The target is a winged helix-turn-helix transcriptional regulator from the TACK group, possibly a single domain of it.

Target sequence: MVKLNKTDEKIVNTLKEAKKALTLQELADLTGEPSKKIFRSLRKLFENEIVSTQARKYSLLFEDLKAIKTKLASKGEEPDV

Starting minibinder sequence: MSEEEREFFEFAEELGEEEELREPATSESEKRAEELYRLFKKRMGGAVDEEFYNKIKSFSIDQLDFLLAIFRRFLRRLRAQ

All structures and changes in binding described here are computational predictions, and none has been confirmed by experiment.

What happens when the starting binder receives E19P and L21F, both in the loop after helix 1?

Result: Predicted affinity is lower, and the starting design stays. Phe21 lies against the target's Leu24, Lys36 and Phe39, as Leu21 does, while position 19 has no stable contact before or after. The binder's Glu23 stops packing against Lys36. Either the bulkier ring or proline's restricted backbone could be disturbing the loop.

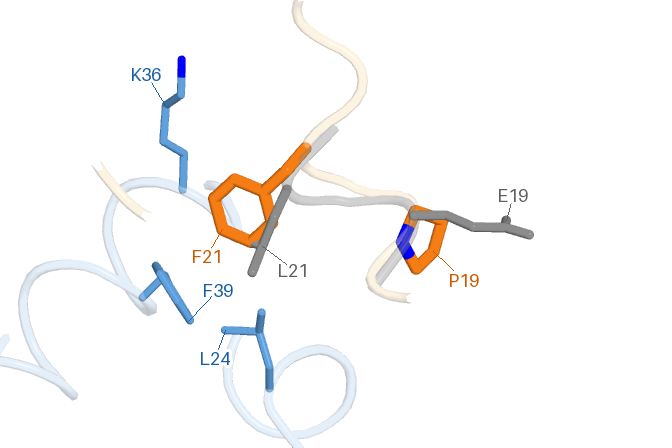
L21F and E19P with the target's Leu24, Lys36 and Phe39, showing old side chains in gray, new ones in orange and target residues in blue. In every panel, a dashed line is a polar contact in that particular model; only those that persist from model to model count as bonds in the text.

How does the starting design respond to E35R in helix 2 and Q63K in helix 4?

Result: Predicted affinity increases, making this the best design so far. Position 35 stays clear of the target, and Lys63, like the glutamine before it, only grazes the target's Phe39. The binder actually gives up its Glu17 salt bridge to Arg56, along with the packing of Glu20 on Ser35 and Glu23 on Lys36. The contacts do not explain the gain, and both replacements are carried forward.

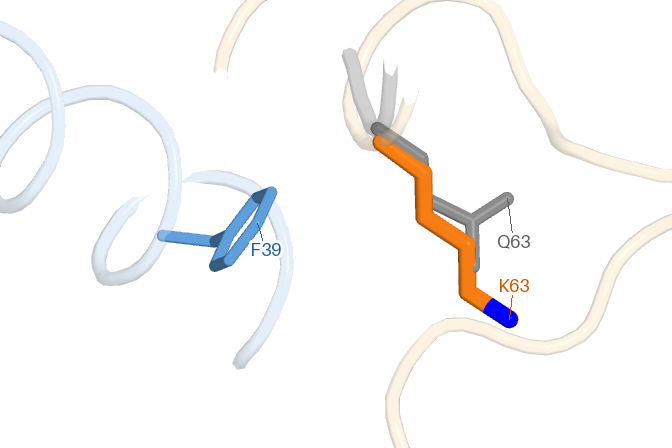
Q63K beside the target's Phe39.

What do F11Q in helix 1 and L21Y in the following loop do to the best design so far?

Result: The pair is predicted to be very damaging and is dropped. No reliable binding arrangement emerges. Before the change, the binder's Phe11 rests on the target's Thr53, and Leu21 on Leu24, Lys36 and Phe39. Both replacements bring polar groups to hydrophobic positions, which may weaken that packing.

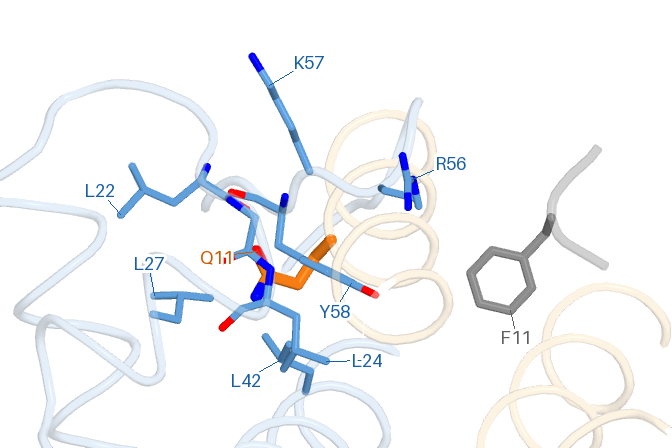
F11Q, overlaid on the earlier design's pose, with target residues including Leu24, Arg56 and Tyr58.

How does the binder fare with E20D in the loop and R73F in helix 4?

Result: Predicted affinity is much lower, so neither is kept. Glu20 packs on the target's Gln25 and hydrogen-bonds to Ser35, whereas the shorter Asp20 merely touches Ser35. Phe73 still meets the target's Phe46, but its side chain cannot make the hydrogen bond that Arg73 forms with that residue's backbone. Either lost bond could contribute.

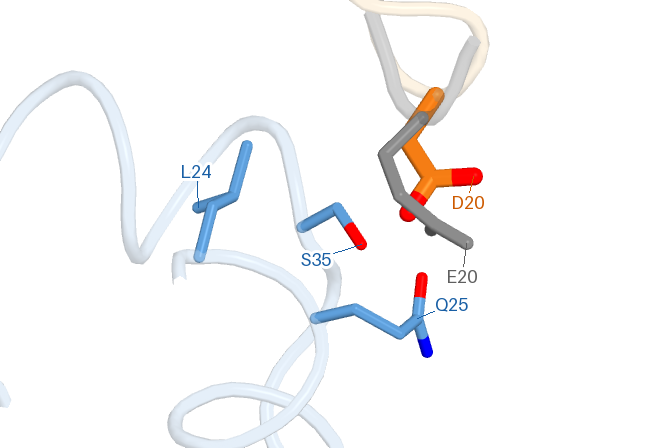
E20D with the target's Leu24, Gln25 and Ser35.

What follows from combining L21F in the loop with R73S in helix 4?

Result: This design is expected to reduce affinity sharply and is set aside. Phe21 adds the target's Ser35 to leucine's contacts, but the binder's Glu20 leaves Gln25, perhaps crowded by the ring. Ser73 touches the target's Phe46 without arginine's bond to its backbone. New salt bridges, from the binder's Glu17 to Arg56 and Asp65 to Arg43, do not make up the difference.

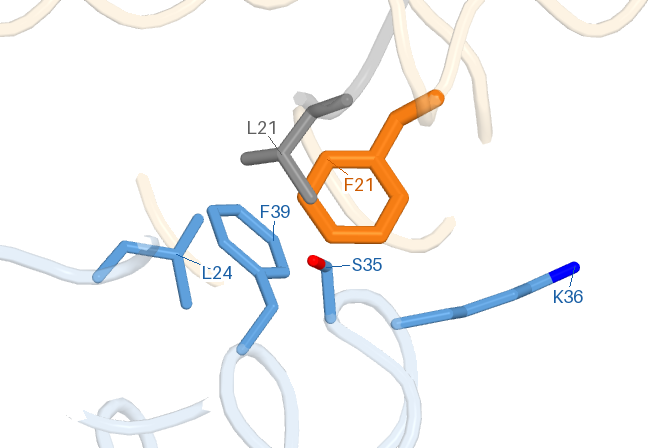
L21F among the target's Leu24, Ser35, Lys36 and Phe39.

What is the effect of A69S and R76M, both in helix 4?

Result: Predicted affinity decreases steeply, and the pair is discarded. The variant cannot be placed on the target with confidence. The binder's Ala69 normally sits against the target's Phe46 and Glu47, while Arg76 only brushes Glu49. A hydroxyl may fit poorly in alanine's place, though the loss of arginine's charge could also matter.

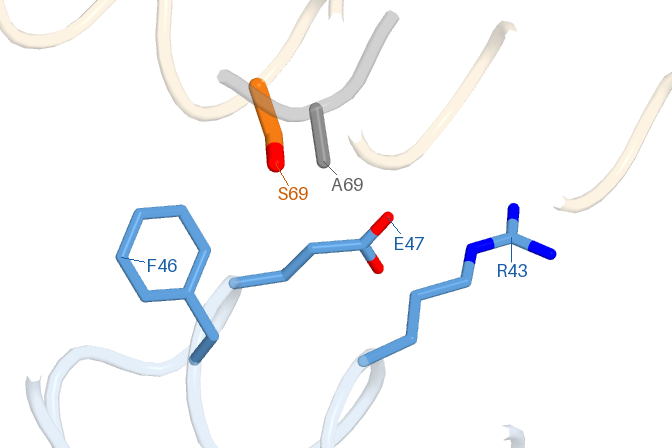
A69S with the target's Arg43, Phe46 and Glu47.

What if E14I in helix 1 accompanies R73H in helix 4?

Result: The combination is predicted to be strongly damaging and is not retained. In the best design so far, Glu14 packs on the target's Ala55 and Arg56 and hydrogen-bonds to the Arg56 backbone. Nonpolar Ile14 keeps only the packing on Arg56, and His73 touches Phe46 without bonding to its backbone. The binder also shifts on the target and loses the bond from its Glu20 to Ser35, so the cost may be spread across the interface.

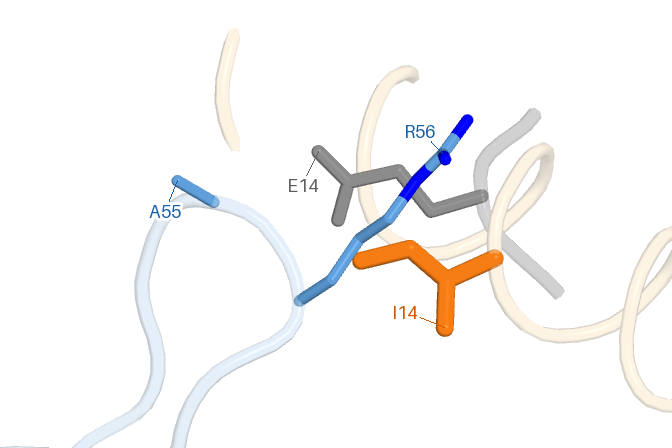
E14I beside the target's Ala55 and Arg56.

What comes of E14P in helix 1 together with A69V in helix 4?

Result: Predicted affinity is far lower, and the best design so far stands. No dependable complex is modelled. Proline removes the carboxylate that bonds to the target's Arg56 backbone and tends to break helices. Branched valine needs more room than alanine against the target's Phe46 and Glu47. Either could be responsible.

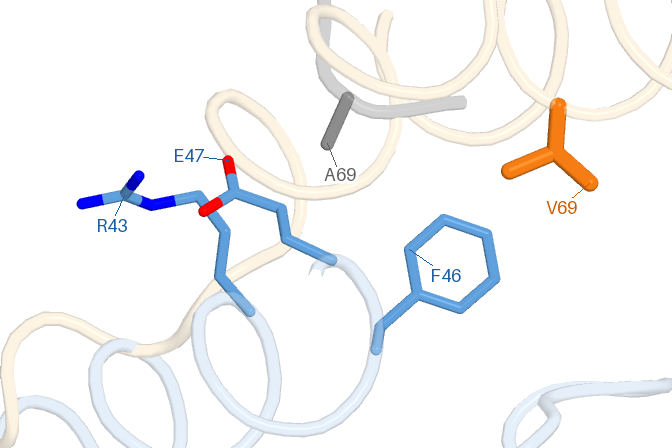
A69V, overlaid on the earlier design's pose, with the target's Arg43, Phe46 and Glu47.

How do E23K in the loop and F66Y in helix 4 affect the design?

Result: They are expected to reduce affinity greatly and are left behind. The binding arrangement becomes uncertain. The binder's Glu23 forms a salt bridge with the target's Lys36, which a lysine would probably repel. Phe66 nestles among the target's Phe39, Leu42, Arg43, Phe46 and Tyr58, a largely hydrophobic site where tyrosine's hydroxyl may lack room or a partner.

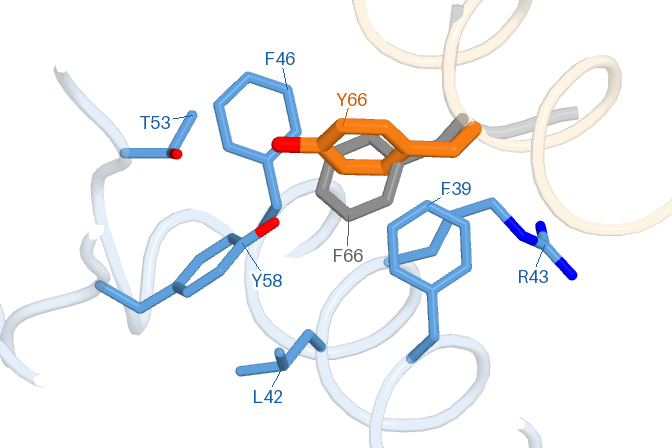
F66Y, overlaid on the earlier design's pose, with target residues including Phe39, Leu42, Phe46 and Tyr58.

What happens with two tyrosines in helix 1, F11Y and E14Y?

Result: The pair is predicted to be tolerated, but with no clear gain it is not adopted. Tyr11 preserves phenylalanine's packing on the target's Thr53 and adds a hydrogen bond to Tyr58. Tyr14 lies against Arg56, giving up the Ala55 contact and the bond to the Arg56 backbone. Gain and loss may cancel, or both may be small.

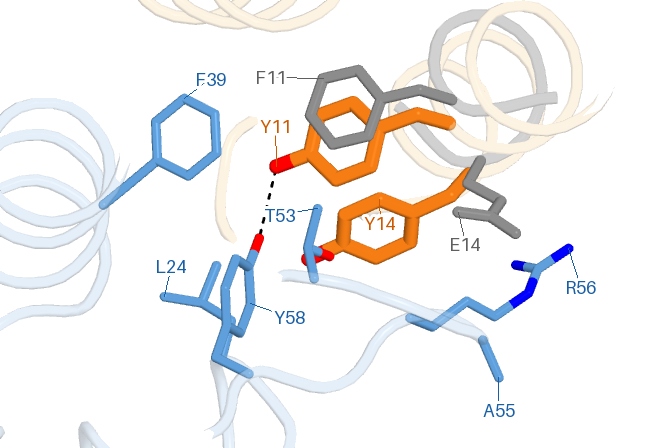
E14Y and F11Y with target residues including Thr53, Ala55, Arg56 and Tyr58.

How does the binder respond to D65N and R73W in helix 4?

Result: Predicted affinity decreases markedly, so both are dropped. The variant has no trustworthy placement on the target. Asn65 removes a negative charge next to the target's Arg43, and Trp73 puts a large, rigid ring where flexible arginine meets Phe46. Every replacement of Arg73 so far has fared badly, although always alongside another change.

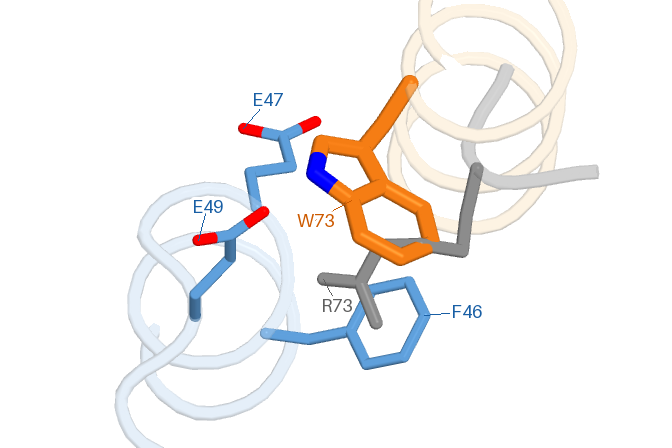
R73W, overlaid on the earlier design's pose, with the target's Phe46, Glu47 and Glu49.

What do the neighbouring replacements E14V and L15Y do in helix 1?

Result: Predicted affinity is much lower, and neither is carried forward. Val14 keeps the packing on the target's Arg56 but loses Ala55 and the backbone bond. Tyr15 retains leucine's contact with Phe39 and adds a hydrogen bond to Tyr58, while the binder's Glu18 comes away from Leu24. The design with Tyr14 withstands the same losses at position 14, so valine's poor fit to a helix or the bulk of Tyr15 may matter more.

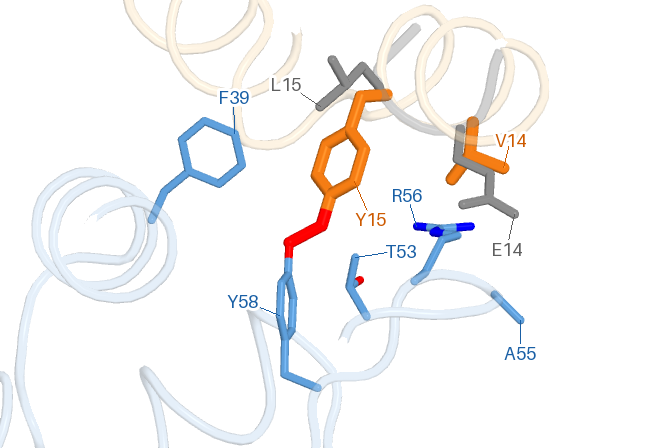
E14V and L15Y with target residues including Phe39, Ala55, Arg56 and Tyr58.

What if E14Y in helix 1 is paired with L21M in the loop?

Result: Predicted affinity decreases, leaving the best design so far in place. Tyr14 again packs on the target's Arg56, now with a hydrogen bond to Tyr58, and the binder's Glu17 regains its salt bridge to Arg56. Met21 touches Lys36 and Phe39 but misses Leu24. Since E14Y is tolerated alongside F11Y, the loss of leucine's branched shape is the likelier cause.

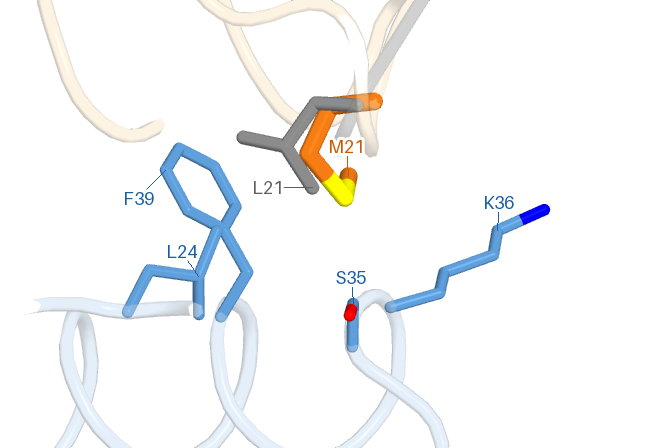
L21M with the target's Leu24, Ser35, Lys36 and Phe39.

What is the outcome of D62R and F66E in helix 4?

Result: These replacements are predicted to be severely damaging and are discarded. No convincing complex is obtained. The binder's Asp62 packs on the target's Phe39 and Arg40 and forms a salt bridge with Arg40, so arginine would set like charges together. Glu66 would put a charge where phenylalanine fills the hydrophobic site around Phe39, Leu42 and Phe46. Both changes plausibly contribute.

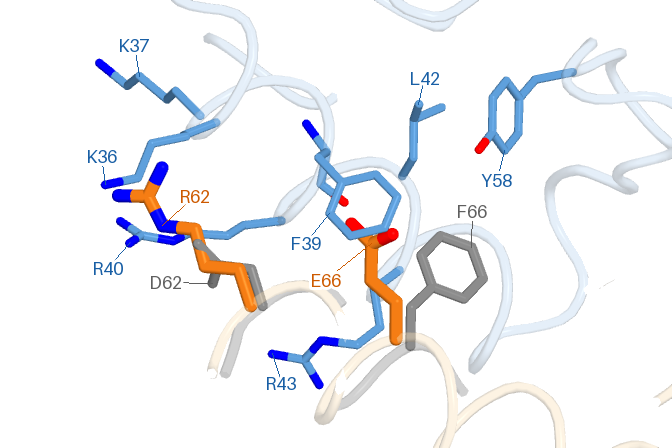
F66E and D62R, overlaid on the earlier design's pose, with target residues including Phe39, Arg40, Leu42 and Arg43.

How does the design fare with L36Y in helix 2 and F74A in helix 4?

Result: The pair is expected to enhance affinity, and this becomes the best design so far. Neither position makes lasting contact with the target, before or after, so direct contacts offer no explanation. Enlarging one side chain while shrinking another might adjust how the binder's own helices pack. Both are carried forward, and neither can be credited alone.

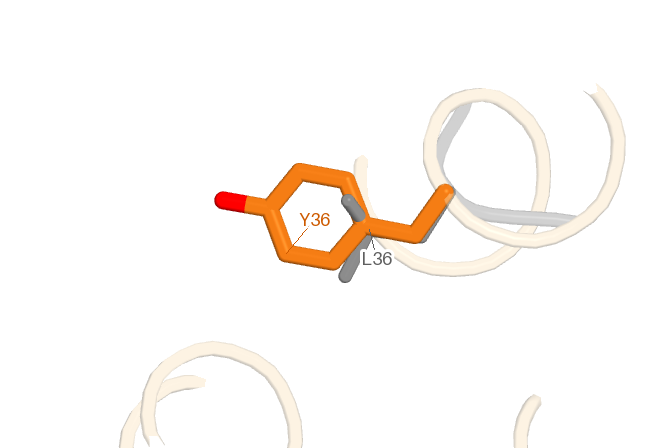
L36Y in the binder, with no target residue near enough to be drawn.

What do E14D and E17Q, both in helix 1, do to this updated design?

Result: Predicted affinity is essentially unchanged, and the replacements are not kept. Glu14 now packs on the target's Ala55 and Arg56 and hydrogen-bonds to both backbones, while the shorter Asp14 only packs on Arg56. The binder's residue 17 bonds to Arg56 through its own backbone, which glutamine preserves. Neither glutamate side chain appears essential.

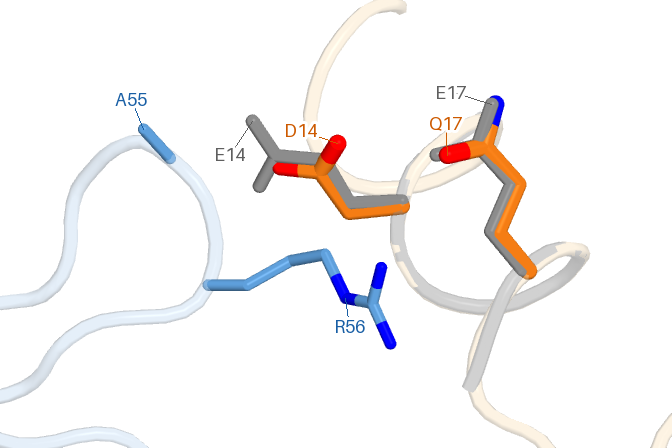
E14D and E17Q with the target's Ala55 and Arg56.

What happens when E14D in helix 1 is combined with L21F in the loop?

Result: Predicted affinity is far lower, so the pair is set aside. Asp14 trades the backbone bonds for a salt bridge with the target's Arg56. Phe21 again extends to Ser35, and the binder's Glu20 again loses Gln25. Because E14D is tolerated alongside E17Q, and each design containing L21F has done worse, the ring at position 21 is the probable cause.

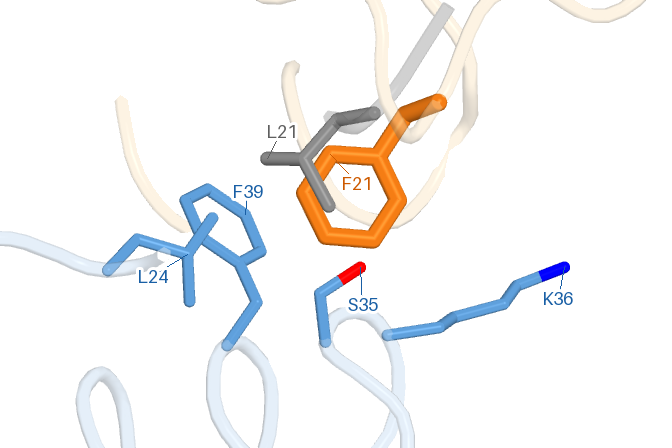
L21F with the target's Leu24, Ser35, Lys36 and Phe39.

How does the binder respond to E7R and E14D in helix 1?

Result: This design is predicted to be tolerated, with no clear advantage, and is not adopted. Position 7 has no persistent target contact with either charge, and Asp14 keeps only the packing on the target's Arg56. A salt bridge appears between the binder's Arg76 and the target's Glu49, without evident net benefit.

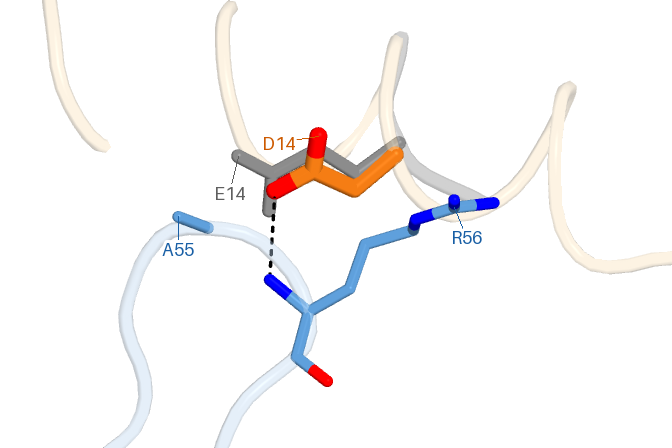
E14D beside the target's Ala55 and Arg56.

The best design overall carries E35R, L36Y, Q63K and F74A. Its predicted affinity is much higher than that of the starting design, and its interface is modelled with confidence.

Final sequence: MSEEEREFFEFAEELGEEEELREPATSESEKRAERYYRLFKKRMGGAVDEEFYNKIKSFSIDKLDFLLAIFRRALRRLRAQ

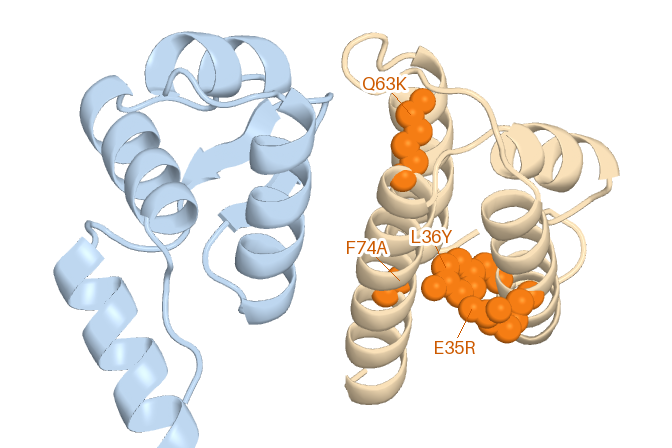
The whole final complex, with the target in pale blue, the binder in pale orange and side chains that differ from the start as orange spheres.

The predictions favor preserving the binder's hydrophobic contacts, with the caveat that every replacement was tested in a pair. Phe66 fills the site formed by the target's Phe39, Leu42, Arg43, Phe46 and Tyr58, while small Ala69 and nonpolar Ile70 lie against Phe46. Position 21 favors leucine against the target's Leu24, Lys36 and Phe39 over an aromatic ring or methionine. Leu15 adds packing on Phe39, and position 11 suits an aromatic side chain against Thr53.

Around these, the predictions favor acidic binder residues: Glu23 facing the target's Lys36, Asp62 facing Arg40, Asp65 beside Arg43, and Glu20 reaching Gln25 and Ser35. Arginine is favored at position 73, although the final model shows it only packing on Phe46, so its backbone bond may not be the reason. Position 14 can accept aspartate or tyrosine, whereas designs with isoleucine, valine or proline there fare badly.

The predictions argue against positive charges facing the target's Lys36 or Arg40, polar groups at binder position 66, and anything larger than alanine at 69. Extra hydrogen bonds or salt bridges are no guarantee of higher predicted affinity, and both predicted gains come from positions with little or no target contact.